# Designing a minibinder against a DUF4878 domain protein

Our target is a DUF4878 domain-containing protein from the FCB group of bacteria.

Target sequence: MKILVSASLLVLTGLPMAESPDEAFEALINAFYDGDAIVVESHLSSGSLEMIDMMLVMVRMGPDQAAAELSEGLQIPLTGQELMNWTATDFIDAMINSPGIRDELPPREDIVVSGCDVQGGTGVVYLEVQDYSEAFPVSMVLEGDGWKLSQELIQSEL

Starting binder: MSSILSKAIKLIFEIIKYGFSPIFLVYYLIRKNGSKISPKEIKEYYKNLVDEFKNLYEIYKSQ

Here is the predicted structure of the unmutated complex.
């Protein structure tokens, strides 16, 4: 007779479950509207973060000119010295919290997620758009700890 | 190089705005072209912004 001493601890209570792509997109958009650059950054794909790094390289090639133009467009004061010291988080924070971007955003309630589709590590989040006959697809990719906004933005079926 | 940077900055604004809020790009293009524009055409518009920015980036790096 064998005593069952090694009771399996495969009970999955308390293990984190990956959120779905539509839940991840909702979290990203809420963070964007809340001005939470850290949460926004955490929901961007590696390709999206590469784009931001390329943008920072371009800004640093002419920091005084970039500061003048970004200050005008964002409607915030910036100096070339500030731009030379920006991280990707600083870049995201400035973009999402600036009047130049925020004053042009639609009301949060106009962004309505109607569902998602998943194929392996890729996903599509569907947005309901007023006056459109079909839902608008937004591209998501699964990376590391969750679903991220893809640098491709919009995904066709297939 | 100042004209390259100025164009790159303008593309940065569009790419960031439309990348974080895709509904914004959809509403912009619907107002510009009417509701007949397809999701594929909207994707191509965004891709062209990104491709143009990447082209400017490569010109800079090849100097």
């Amino acid at each position: 007779m064998k005593i069952l001493v090694s009771a399996s601890l495969l009970v999955l209570t308390g293990l984190p479950m990956a959120e779905s792509p539509d839940e991840a997109f909702e979290a990203l958009i809420n963070a964007f509207y809340d001005g939470d650059a850290i949460v926004v950054e955490s929901h961007l794909s590696s390709g999206s973060l590469e784009m931001i790094d390329m943008m920072l390289v371009m800004v640093r090639m002419g920091p005084d000119q970039a500061a003048a133009e970004l200050s005008e467009g964002l409607q915030i004061p910036l100096t070339g010295q500030e731009l030379m010291n920006w991280t990707a988080t600083d870049f995201i924070d400035a973009m999402i919290n600036s009047p130049g971007i925020r004053d042009e955003l639609p009301p949060r309630e106009d962004i309505v997620v109607s569902g998602c589709d998943v194929q392996g590590g890729t996903g599509v989040v569907y947005l309901e758009v007023q006056d459109y006959s079909e839902a608008f697809p937004v591209s998501m990719v699964l990376e590391g700890d969750g679903w991220k906004l893809s640098q491709e933005l919009i995904q066709s079926e297939l | 190089m100042s004209s390259i940077l100025s164009k790159a900055i303008k593309l940065i604004f569009e790419i960031i705005k439309y990348g974080f809020s895709p509904i914004f790009l959809v509403y912009y293009l619907i107002r510009k072209n009417g509701s007949k524009i397809s999701p594929k055409e909207i994707k191509e518009y965004y891709k062209n912004l990104v491709d143009e920015f990447k082209n400017l980036y490569e010109i800079y790096k090849s100097q």

All structures here are models, and every effect on binding is an estimate that no experiment has checked.

## I4Y and F53L

We begin with I4Y in the binder's first helix and F53L in its third, and predicted binding is weaker. Ile4 only grazes the target's Met58, and tyrosine finds no lasting partner. Phe53 spans the target's Met51, Met54, Met55 and Met58, while the smaller leucine loses Met51, which may explain the decline. The starting binder remains our working design.

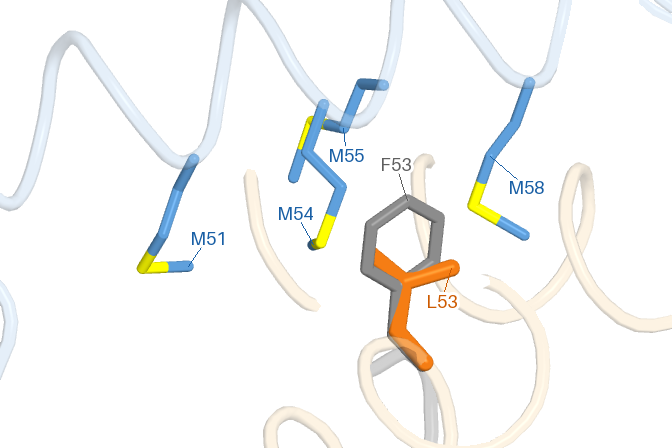
F53L beside the target's Met51, Met54, Met55 and Met58, with the old side chain gray, the new one orange and target residues blue. Here and below, any dashes link polar atoms that lie close in one sampled model; the description keeps to bonds found in a majority of the models.

## L25A

With L25A, in the second helix, predicted binding is unchanged. Leu25 merely brushes the target's Ile154, so alanine seems to have little to lose. We keep the working design.

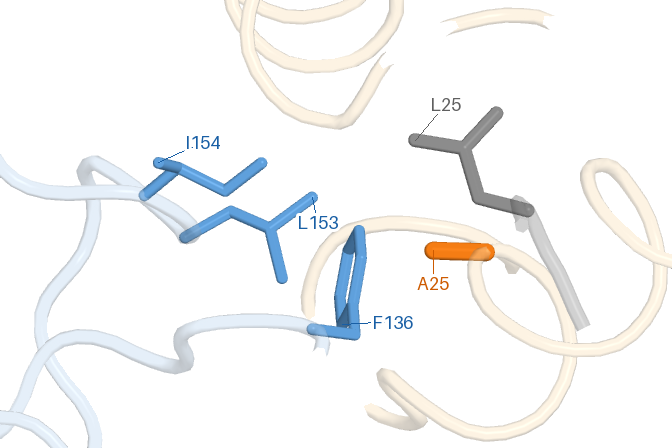
L25A near the target's Phe136, Leu153 and Ile154.

## I12Y

The first-helix variant I12Y is predicted to bind more weakly. Tyrosine keeps isoleucine's target partners, Met55 and Phe91, and adds Met51. But the binder's Ile15 and Ile16 both lose Met55, and Ile16 loses Phe91 too. The ring may crowd out its neighbors, and we leave it behind.

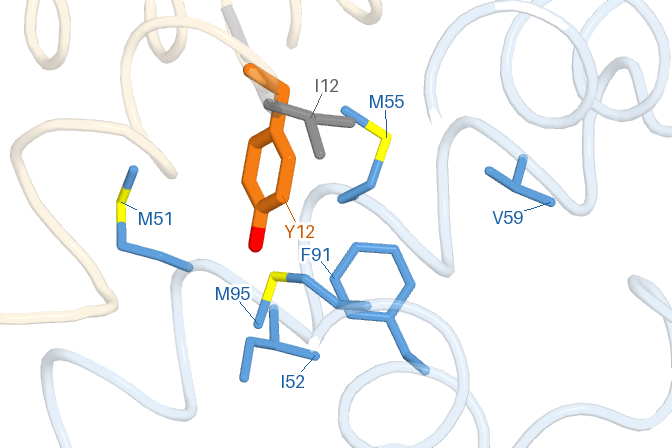
I12Y among the target's Met51, Met55 and Phe91.

## F13A, Y27F and Y60R

Now take one mutation per helix: F13A, Y27F and Y60R. The set is predicted to be damaging. Alanine gives up most of Phe13's hydrophobic contact with the target's Leu70, Gly73 and Leu74. Residue 27 trades the target's Val129 for Pro106, residue 60 loses its Val57, and the binder shifts position. We cannot apportion the blame, and keep none.

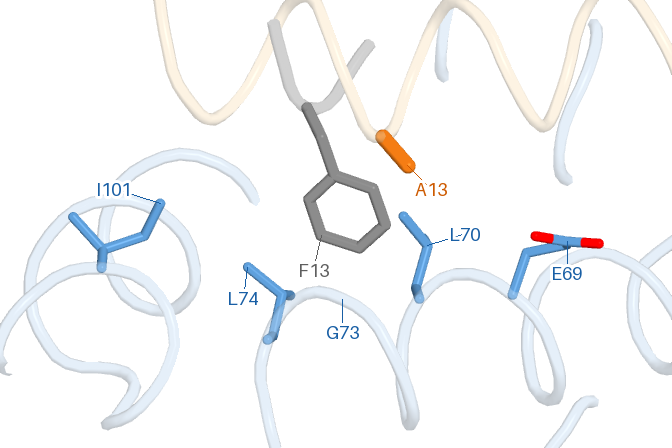
F13A facing the target's Leu70, Gly73 and Leu74.

## K17L and F53V

Pair K17L in the first helix with F53V in the third, and predicted binding is greatly reduced. Leucine exchanges Lys17's salt bridge to the target's Glu104 for contact with its Ile101. Valine hardly reaches the methionines that Phe53 covers. Either loss could matter, and both mutations are dropped.

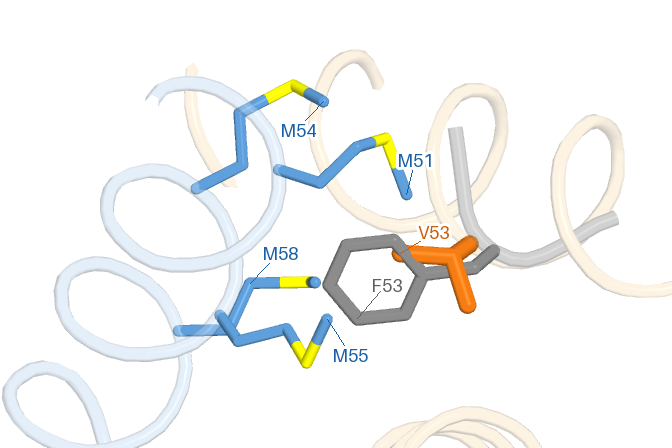
F53V opposite the target's Met51, Met54, Met55 and Met58.

## I23A and Y46F

The variant carrying I23A in the second helix and Y46F in the third is predicted to bind more tightly. Though smaller, Ala23 keeps the target's Ile111 and adds Val129. Phe46, lacking the hydroxyl, keeps the target's Leu153 and adds Glu152. Perhaps trimming lets these helices settle closer, though neither mutation is tested alone. This becomes the working design.

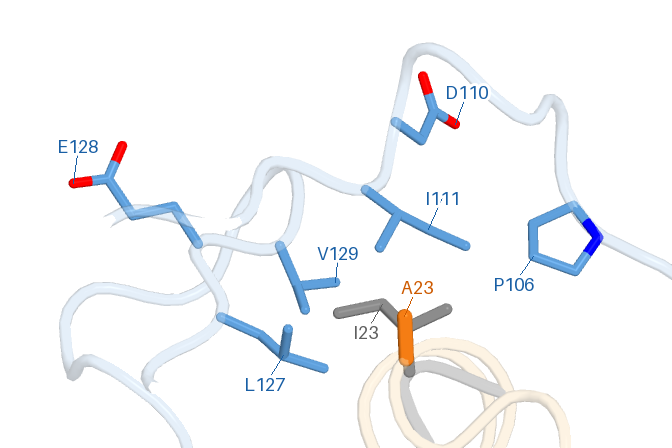
I23A beside the target's Ile111, Leu127 and Val129.

## K43P

Predicted binding is reduced by K43P, in the third helix. Lys43 lies against the target's Phe136, Pro137 and Ile154, whereas proline only skims Ile154. Proline also lacks the backbone hydrogen that helices rely on, so it may distort this stretch. Lysine stays.

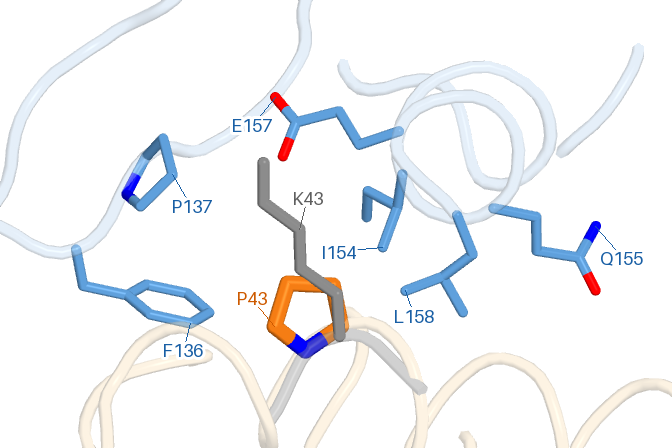
K43P near the target's Phe136, Pro137 and Ile154.

## F20Y, F53K and K54G

Combining F20Y, at the end of the first helix, with F53K and K54G in the third makes predicted binding far weaker. The complex cannot be modeled reliably, so we have only the old contacts to go on. Phe20 sits among the target's Phe32, Val40, Leu44 and Ile96, and residues 53 and 54 face its methionines. A hydroxyl or a charge plausibly suits these oily surfaces poorly, and glycine may loosen the helix. We discard all three.

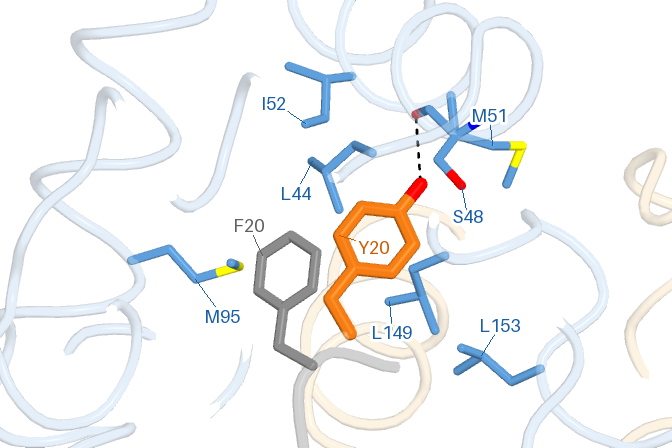
F20Y with the target's Leu44, Ile52 and Met95.

## S21N

S21N, in the loop between the first two helices, is predicted to be advantageous. Serine only brushes its surroundings, while asparagine rests against the target's Ile29 and Phe32. Nearby, the binder's Pro22 gains target Leu149 and Ala23 gains target Leu127, though some other contacts go. A slightly longer side chain seems to seat this turn better, and Asn21 joins the working design.

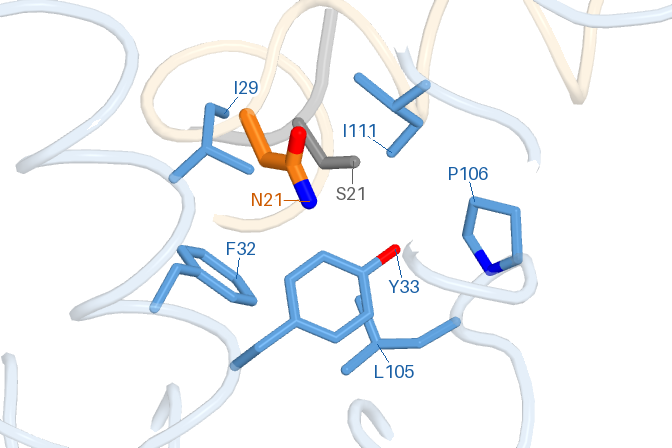
S21N next to the target's Ile29 and Phe32.

## L5R, F13Y and F24L

With L5R and F13Y in the first helix and F24L in the second, the binder is predicted to bind more weakly. Arg5 adds a hydrogen bond to the target's Gln65, and Tyr13 adds one to its Gly73 backbone, but residue 24 loses target Pro106. The new bonds may not repay the cost of taking polar groups out of water. None is retained.

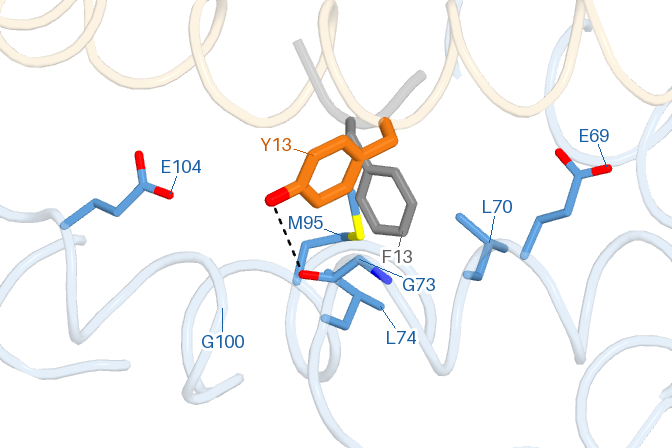
F13Y by the target's Gly73 and Leu74.

## A8L and N21F

Next come A8L in the first helix and N21F in the loop, for which predicted binding is weaker. Leu8 simply keeps alanine's contact with the target's Met58. Phe21 loses target Ile29 and reaches Tyr33, Leu105 and Ile111, while the binder's Pro22 and Ala23 lose their newly gained leucine partners. The ring may unseat the turn, so the working design stands.

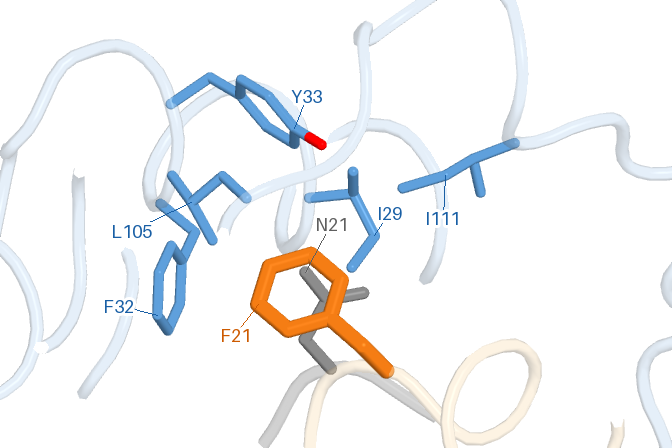
N21F among the target's Phe32, Tyr33, Leu105 and Ile111.

## G19I, Y28Q and K43Q

For G19I, Y28Q and K43Q, one in each helix, predicted binding is improved. Like glycine, Ile19 makes only glancing contact, now extending to the target's Leu44 and Ile52. Residue 28 has no stable partner before or after. Gln43 keeps target Phe136, gains Leu153 and gives up a hydrogen bond to the Pro137 backbone. The salt bridge from the binder's Lys17 also disappears. These contacts offer no clear explanation, and all three mutations enter the working design.

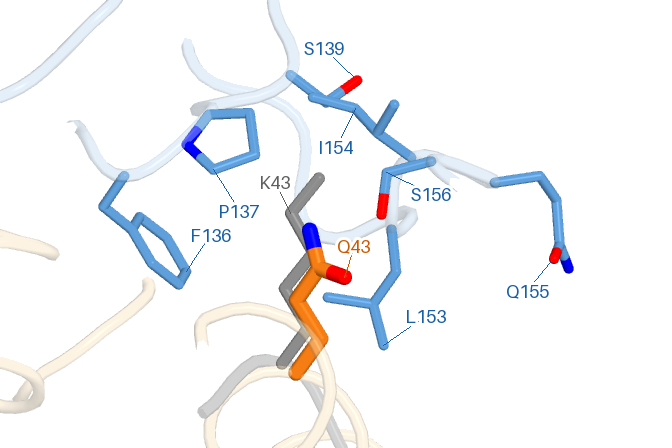
K43Q beside the target's Phe136, Pro137 and Leu153.

## I19M and Q43L

Changing two of those positions again, with I19M and Q43L, is predicted to be tolerated. Met19 settles against the target's Met51 and Ile52, and Leu43 adds target Leu158 to glutamine's partners. The extra hydrophobic contact brings no evident benefit, so Ile19 and Gln43 stay.

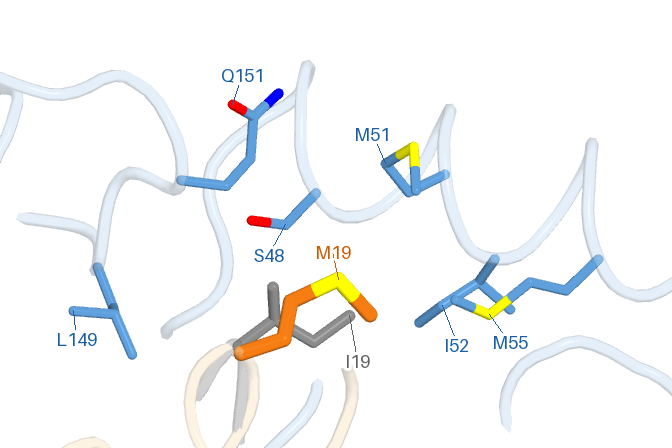
I19M near the target's Met51 and Ile52.

## N21F, A23K and F24L

Around the start of the second helix, N21F, A23K and F24L give a variant predicted to bind much more weakly. Phe21 again loses the target's Ile29 while reaching other neighbors. Lys23 abandons alanine's hydrophobic partners, target Ile111 and Leu127, for a hydrogen bond to the Asp110 backbone. Leu24 loses target Ile101 and Leu105 and scarcely meets Glu104. Together they probably spoil a snug fit, and we set them aside.

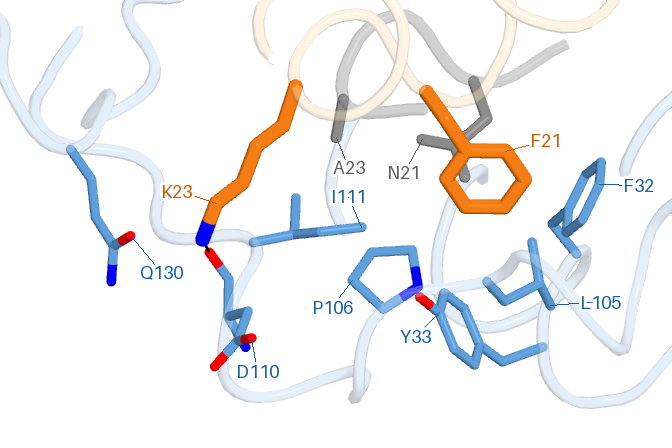
N21F and A23K with the target's Phe32, Tyr33, Asp110 and Ile111.

## S6Y

Early in the first helix, S6Y is predicted to be damaging. Ser6 hydrogen-bonds to the target's Gln65 and Glu69, whereas tyrosine just leans on Gln65. The binder's Ser2 also loses its backbone bond to Gln65. A new salt bridge from binder Lys10 to Glu69 apparently cannot compensate, so we keep serine.

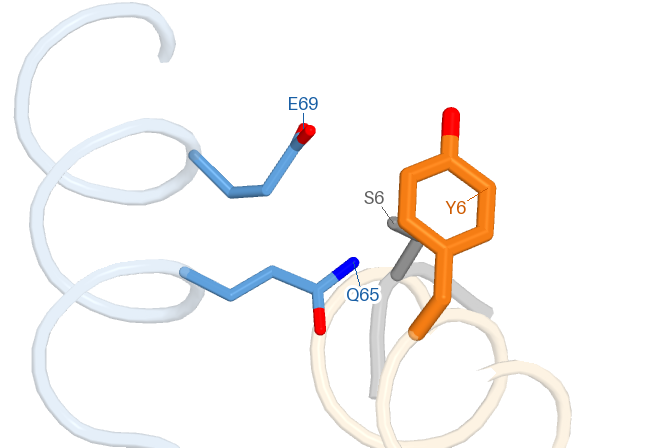
S6Y facing the target's Gln65 and Glu69.

## M1F and P22E

Predicted binding is weaker with M1F at the amino terminus and P22E at the start of the second helix. Residue 1 loses the target's Gln65. Pro22 nestles against target Phe25, Val138 and Leu149, but glutamate keeps only Val138 and picks up Phe136. A charge in this hydrophobic spot is a plausible cause. Neither mutation is kept.

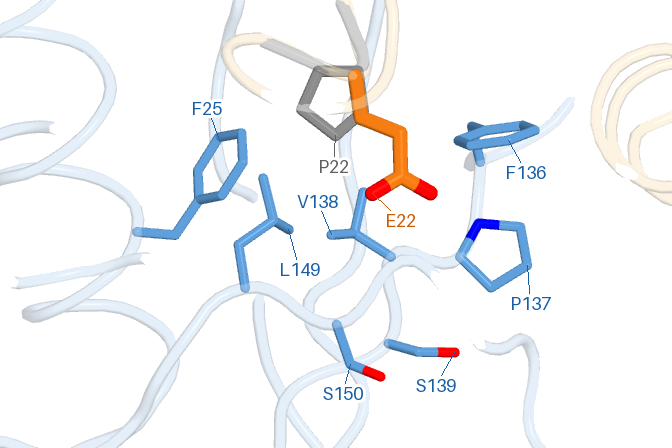
P22E among the target's Phe25, Phe136, Val138 and Leu149.

## F20L, P39A and I42D

When F20L in the first helix accompanies P39A and I42D in the third, predicted binding is sharply reduced. Leu20 retains the target's Phe32 and Leu44 but loses Ile52, Phe91, Ile92 and Met95. Ala39 and Asp42 both lose target Tyr132, and aspartate brings a charge beside Phe136. Two hydrophobic patches seem to suffer at once, and the working design is unchanged.

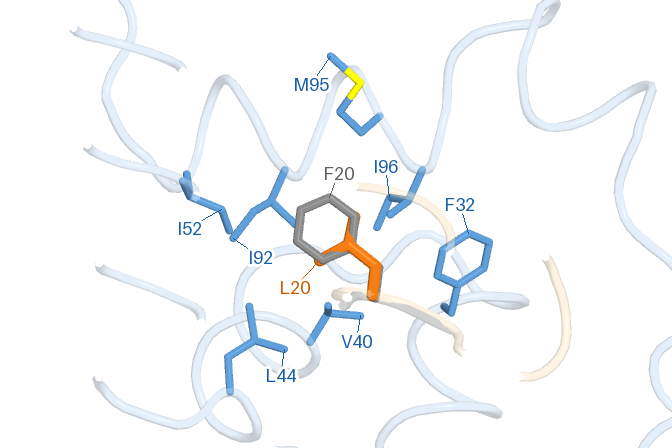
F20L surrounded by the target's Phe32, Leu44, Ile52, Ile92 and Met95.

## What this target wants

The best design overall carries G19I, S21N, I23A, Y28Q, K43Q and Y46F. It is predicted to bind far more tightly than the starting binder, with a confidently modeled interface.

Final binder: MSSILSKAIKLIFEIIKYIFNPAFLVYQLIRKNGSKISPKEIQEYFKNLVDEFKNLYEIYKSQ

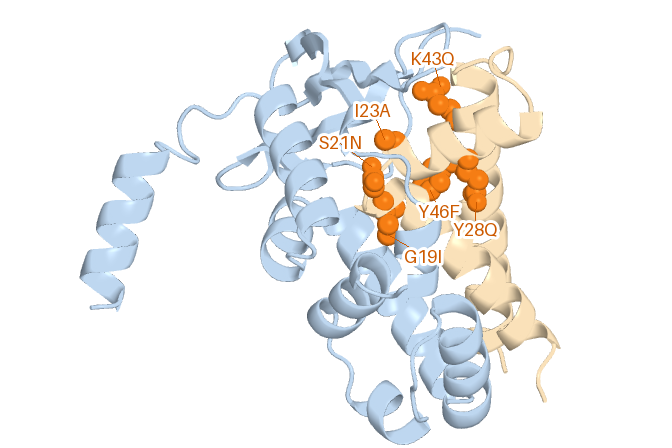
The final complex, with the target pale blue, the binder pale orange and side chains that differ from the start as orange spheres.

The predictions favor a largely hydrophobic interface with closely matched side-chain sizes. On the binder, Phe20 fills the pocket around the target's Phe32, Leu44 and Met95, and Phe53 covers the target's methionine-rich helix. Phe13 meets target Leu70 and Leu74, and Phe24 meets Ile101 and Leu105. Every variant replacing one of these rings fares worse, although each carries other mutations too. The binder's Ile12 and Ile16 supply aliphatic contact with target Met55 and Phe91, while its Pro39 and Ile42 lie against target Tyr132 and Phe136.

At the binder's first turn, the models favor compact residues: Asn21, Pro22 and Ala23. Position 6 suits a small hydrogen-bonding side chain, while positions 19, 25 and 43 allow some variety. The predictions argue against bulky rings at 6, 12 and probably 21, proline at 43, and probably charges at 22, 23, 42 and 53. An added contact or hydrogen bond is not enough by itself, so check what its neighbors lose.